# Editing a minibinder against a Curvibacter nuclear transport factor 2 family protein

Target sequence: MHQFAFKQKVMMKALVSYTPFSLKSTRAALTALAVTTLALAGCASQPKLTPEEIVKQRADERWQLLVKGDLEKAYAMLTEGYRKITPYDTYRSRIANGLWIKGEAVEVSCEPEKCEARVHLESKPPLGGRFGGNIDTYFNETWLLEDGQWRIFVQK

Starting binder sequence: QSEEESFEELMEAFEEMIKSFEENGVKFTEKEIEELQKELLKLAENSSSHDEALKKFWEYMIRLLQ

The target is a nuclear transport factor 2 family protein from Curvibacter. Its site combines nonpolar residues, including L99, W100, P126, L127, F131 and I135, with the arginines R62, R94 and R130. The 66-residue binder meets it mainly through helices 1 and 3, and any residue numbered above 66 is the target's. All structures and outcomes here are computed predictions, untested by experiment.

Each trial edits the incumbent, the best design so far, and its edits are kept only if they improve on it.

## D51Q and W58V

What happens when helix 3 takes D51Q and W58V together? Predicted binding is unchanged. Binder position 51 loses its salt bridge to target R130. Valine only grazes I135, where tryptophan lies against L99, W100, P126 and I135 and hydrogen-bonds to S123. The contacts do not explain why these losses are tolerated.

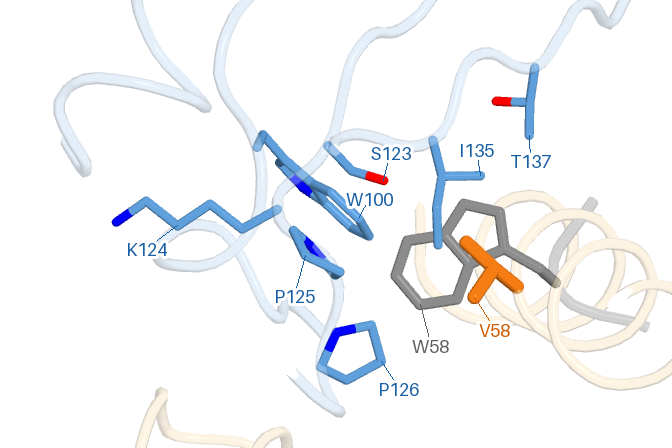
W58V is shown with target W100, S123, P126 and I135, with the old side chain gray, the new one orange and target residues blue. Each close-up shows one of several predicted models, with close polar atoms joined by dashes; the description keeps to bonds found in a majority of the models.

## W58Y

How does W58Y fare alone? It is predicted to be harmless. The smaller aromatic ring gives up target L99 and W100 but keeps P126, I135 and the hydrogen bond to S123.

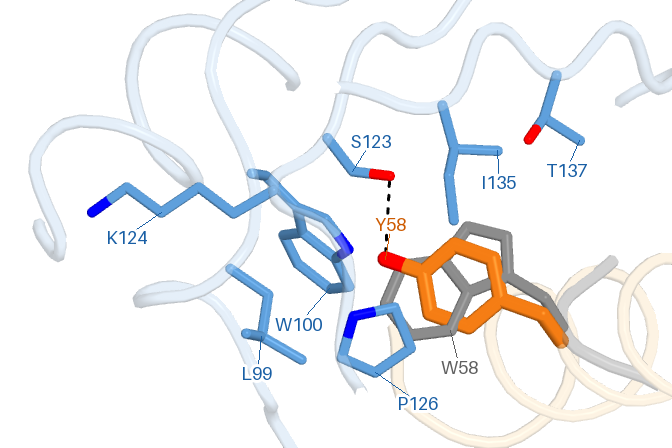
W58Y appears with target L99, W100, S123, P126 and I135.

## S20Y

Does S20Y in helix 1 make a difference? The design is predicted to bind about as well as before. Serine touches target P126, while tyrosine also reaches L99 and P125 and hydrogen-bonds to the K124 backbone. Binder W58 loses contact with W100, which may offset these additions.

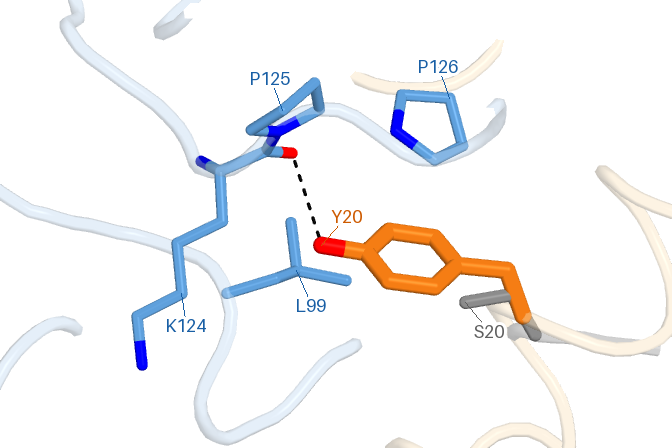
S20Y is drawn with target L99, K124, P125 and P126.

## E9D and W58Y

What if E9D in helix 1 accompanies W58Y? Predicted binding holds level. Aspartate forms a salt bridge with target R130, which glutamate only brushes. Binder Y58 keeps the S123 hydrogen bond but covers less of the target than tryptophan.

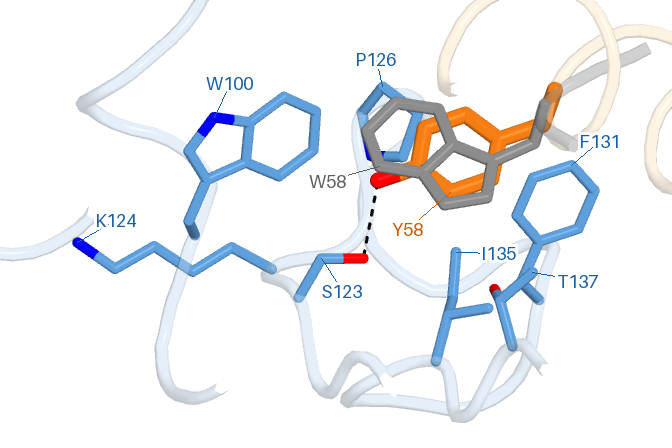
W58Y is seen beside target S123, P126 and I135.

## L65M

What does L65M do at the end of helix 3? The edit is predicted to be neutral. Methionine rests against target R94, which leucine only skims. Binder W58 meanwhile trades packing against S123 for a hydrogen bond to T137.

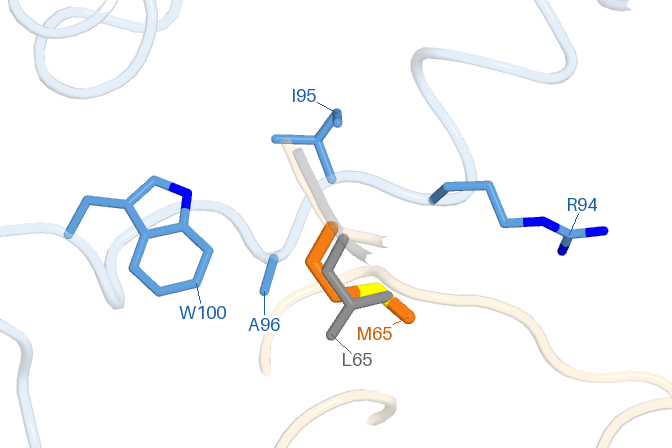
L65M appears with target R94, I95, A96 and W100.

## W58Y and E59Q

How do W58Y and E59Q, neighbours in helix 3, work together? They bring a predicted gain, and both enter the incumbent. Binder position 58 now hydrogen-bonds to the target's K124 backbone instead of S123, while position 59 still touches T137. Since W58Y alone is neutral, E59Q appears to matter, by itself or with the tyrosine. Glutamine may help by shedding negative charge near target D136 while keeping a long polar side chain.

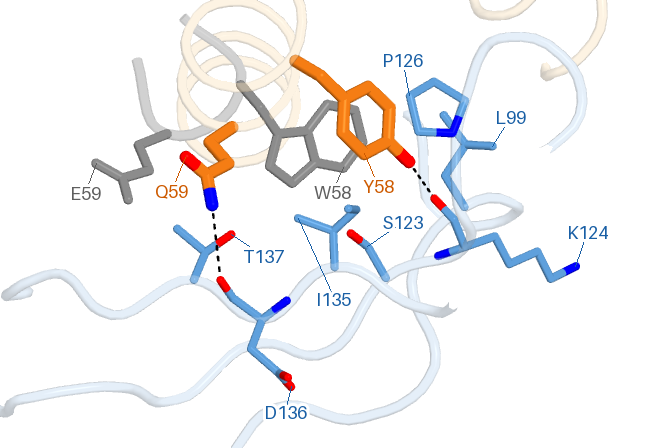
W58Y and E59Q are shown with target S123, K124, D136 and T137.

## L54K and K55R

What follows from L54K and K55R in helix 3? Predicted binding is reduced. Binder position 54 keeps target F131 but loses L127, and position 55 leaves F131. The salt bridges from binder E32 to R94 and from D51 to R130 also disappear. Neither edit can be blamed separately.

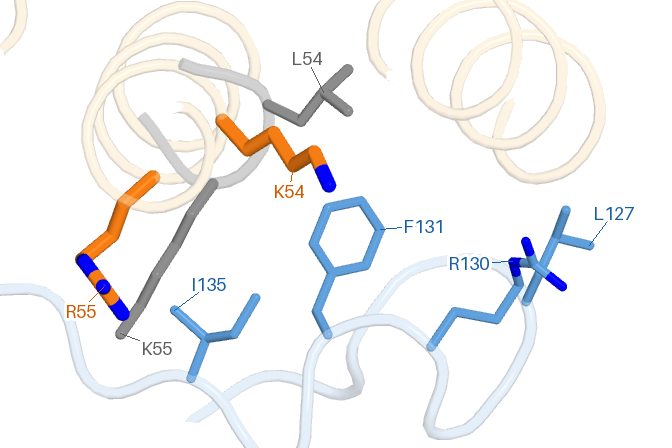
L54K and K55R are drawn with target L127, R130 and F131.

## K55P

What is the effect of K55P in the same helix? It is predicted to be harmful. Proline still touches target F131, but binder D51 and L54 no longer do, and the salt bridge with R130 passes from binder D51 to E16. Proline lacks a backbone NH and may distort the helix.

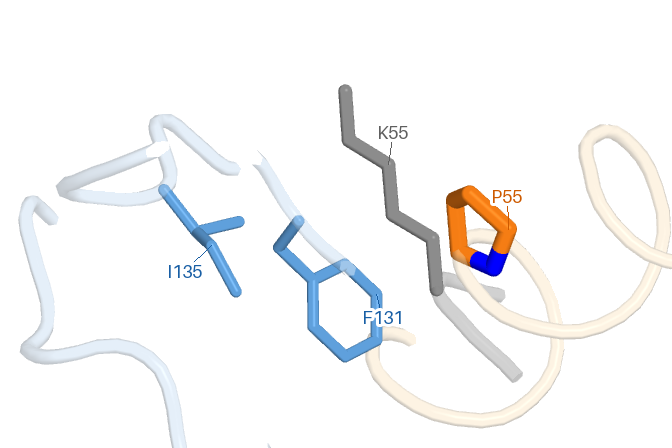
K55P appears beside target F131 and I135.

## L54Y

How does the adjacent position respond to L54Y? The result is a predicted loss. Tyrosine keeps target F131 but lets go of L127, and binder E16 again replaces D51 at R130. Leucine probably fits this nonpolar patch better than a longer side chain with a polar tip.

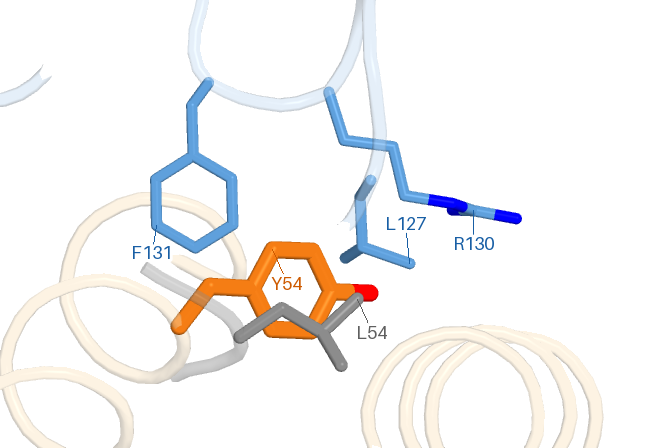
L54Y is shown with target L127, R130 and F131.

## Q66A

What does Q66A do at the binder's C terminus? It is predicted to be helpful and joins the incumbent. Alanine gives up the side-chain hydrogen bond to target R62 and the contact with W100. It keeps the backbone bond to target R62, stays against target W63 and adds F139. A small nonpolar residue may settle more easily among these aromatic rings.

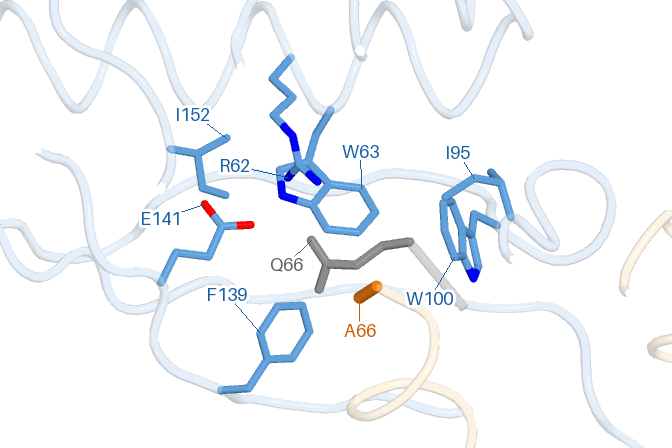
Q66A is seen with target R62, W63, W100 and F139.

## E32I

Does E32I in helix 2 change anything? The design is predicted to bind worse. Glutamate forms a salt bridge with target R94, whereas isoleucine finds no lasting contact, so the missing charge pair is the likely cause.

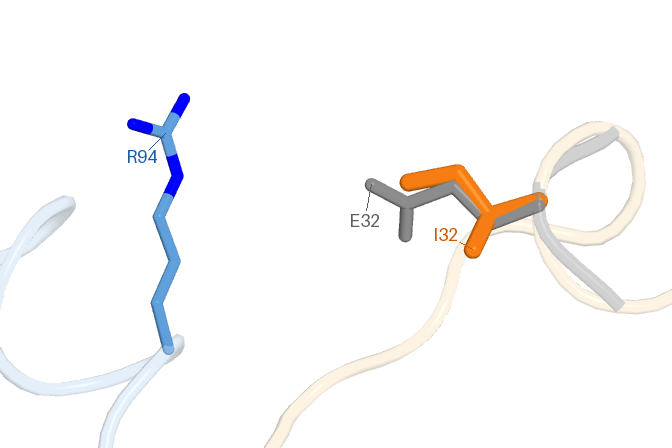
E32I is drawn with target R94.

## G25T and L65Q

What comes of G25T, in the loop after helix 1, with L65Q in helix 3? Predicted binding stays about the same. Threonine hydrogen-bonds to the target's I95 backbone, where glycine offers little contact. Glutamine replaces leucine's packing against R94 with bonds to the R94 and A96 backbones and contact with W100. The new bonds may merely repay the cost of displacing water.

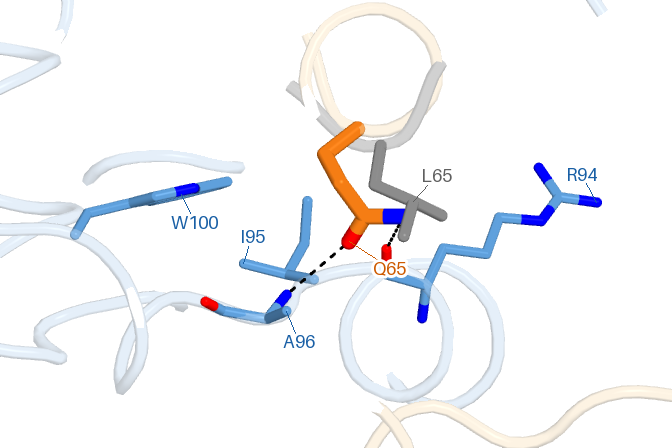
L65Q appears with target R94, I95, A96 and W100.

## K27A and Q59M

How does the loop edit K27A fare alongside Q59M in helix 3? The pair is predicted to be harmful. Alanine keeps the backbone hydrogen bond to target S93 and adds one to R94, but loses lysine's packing against S93. In the incumbent, Q59 lies against I135 and T137 and hydrogen-bonds to the D136 backbone, whereas methionine hardly meets them. Either edit could be responsible.

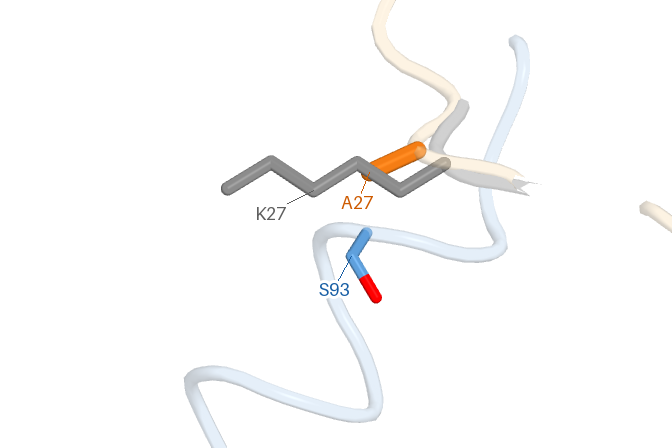
K27A is shown beside target S93.

## Q59S

What about Q59S on its own? Predicted binding is reduced. Serine only brushes target T137, losing I135 and the D136 backbone bond, and binder K55 also leaves I135. Polarity without glutamine's reach seems insufficient.

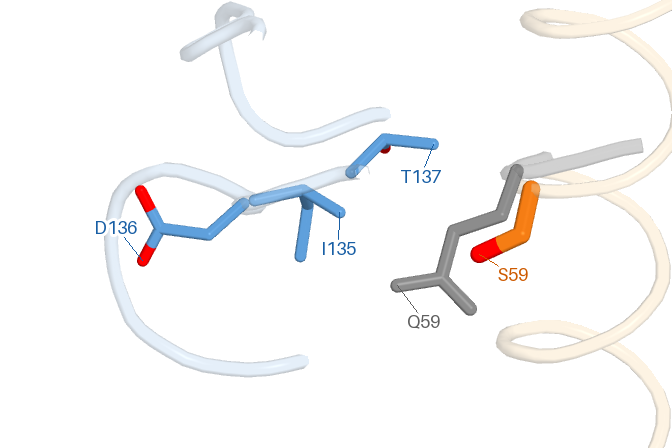
Q59S is drawn with target I135, D136 and T137.

## I62N

What happens when I62N puts an amide in helix 3? The predicted gain is large, and the edit is carried forward. Isoleucine touches target L121 and T137, while asparagine keeps L121 and hydrogen-bonds to W100. Binder Y58 also gains packing against K124. The compact amide plausibly gives the tryptophan's ring NH a partner that isoleucine cannot supply.

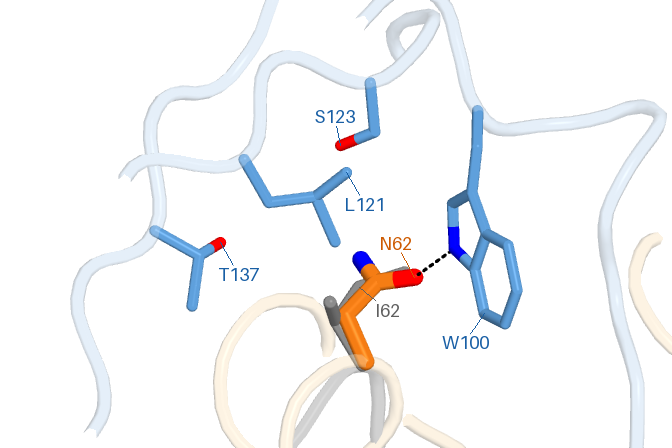
I62N appears with target W100, L121, S123 and T137.

## E9D

Does E9D in helix 1 matter in this incumbent? It is predicted to be harmless, with no benefit. Glutamate grazes target R130, and the shorter aspartate makes no stable contact, so its earlier salt bridge does not recur.

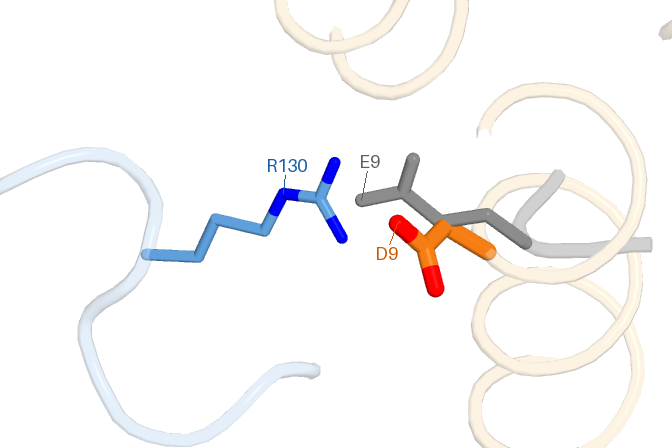
E9D is seen with target R130.

## F28M and Y58L

What results from F28M in the loop and Y58L in helix 3? Together they give a predicted loss. Binder position 28 loses its faint contact with target R94, and binder V26 also leaves R94. Leucine lies against P125, P126, F131 and I135 but cannot make tyrosine's hydrogen bond to the K124 backbone. That bond may matter, though this trial does not separate the edits.

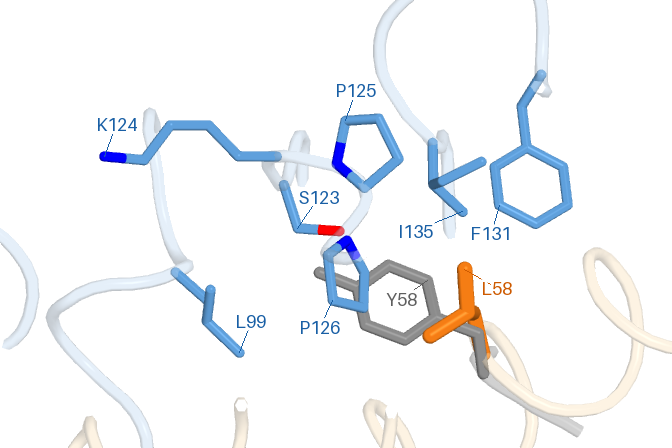
Y58L is shown with target K124, P125, P126, F131 and I135.

## Q37R

How does Q37R in helix 2 fare? Predicted binding is unchanged. Neither glutamine nor arginine holds a contact with the target, so the added charge probably has little to act on.

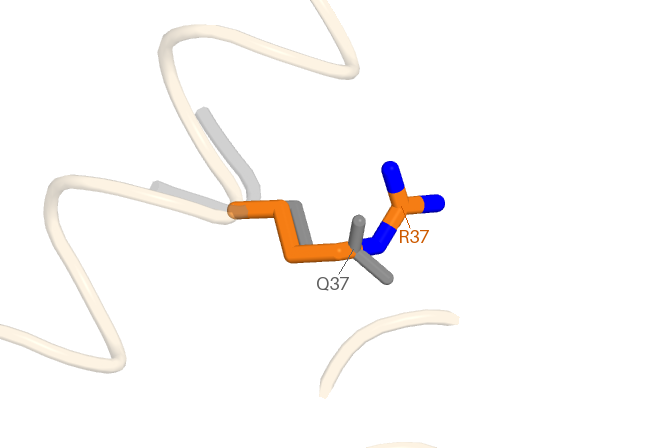
Q37R is shown with no target residue near enough to draw.

## N62Y

What does N62Y do in helix 3? The design is predicted to bind far worse. Tyrosine touches target L99, W100, L121 and S123 and bonds to the K124 backbone, but the hydrogen bond to W100 is gone. Binder Y58 also loses S123, and Q59 loses I135. The bulky ring may displace its neighbours, at a cost its added contacts cannot cover.

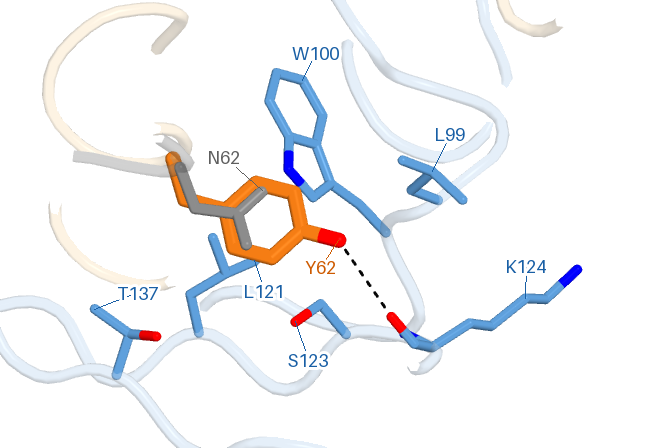
N62Y appears with target L99, W100, L121, S123 and K124.

## W58Y, E59Q, I62N and Q66A together

The best design overall carries these four edits. It is predicted to bind far better than the start, with a confidently modelled interface.

Final sequence: QSEEESFEELMEAFEEMIKSFEENGVKFTEKEIEELQKELLKLAENSSSHDEALKKFYQYMNRLLA

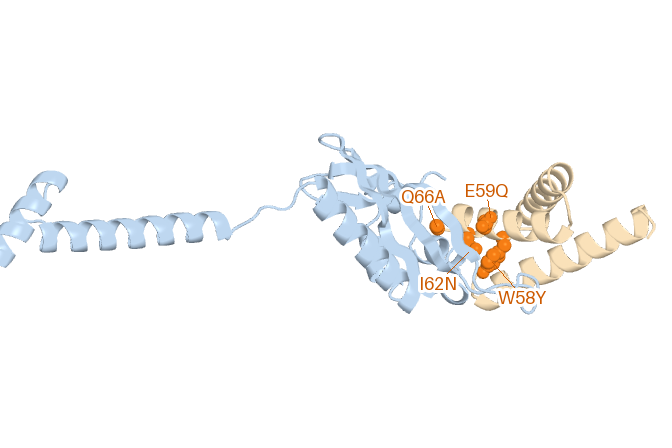
The whole final complex shows the target in pale blue, the binder in pale orange and the side chains changed by W58Y, E59Q, I62N and Q66A as orange spheres.

What does this target want from a binder? The predictions favor a helix 3 that places well-sized polar groups amid nonpolar packing. The clearest preference is a compact amide at binder position 62, facing target W100. They also favor glutamine at 59 reaching the D136 backbone, in company with tyrosine at 58 reaching the K124 backbone, along with leucine at 54 beside F131 and a small alanine at 66. Elsewhere, an acidic residue at 32 pairs with target R94, the backbone at 27 bonds to S93, and the unedited binder M17 and F21 cover A96, L99, P126 and L127.

The predictions disfavor a bulky ring at binder position 62, serine at 59, proline at 55, tyrosine at 54 and isoleucine in place of the charge at 32. Extra contacts from positions 9, 20, 25 and 65 bring no predicted gain in the combinations tried.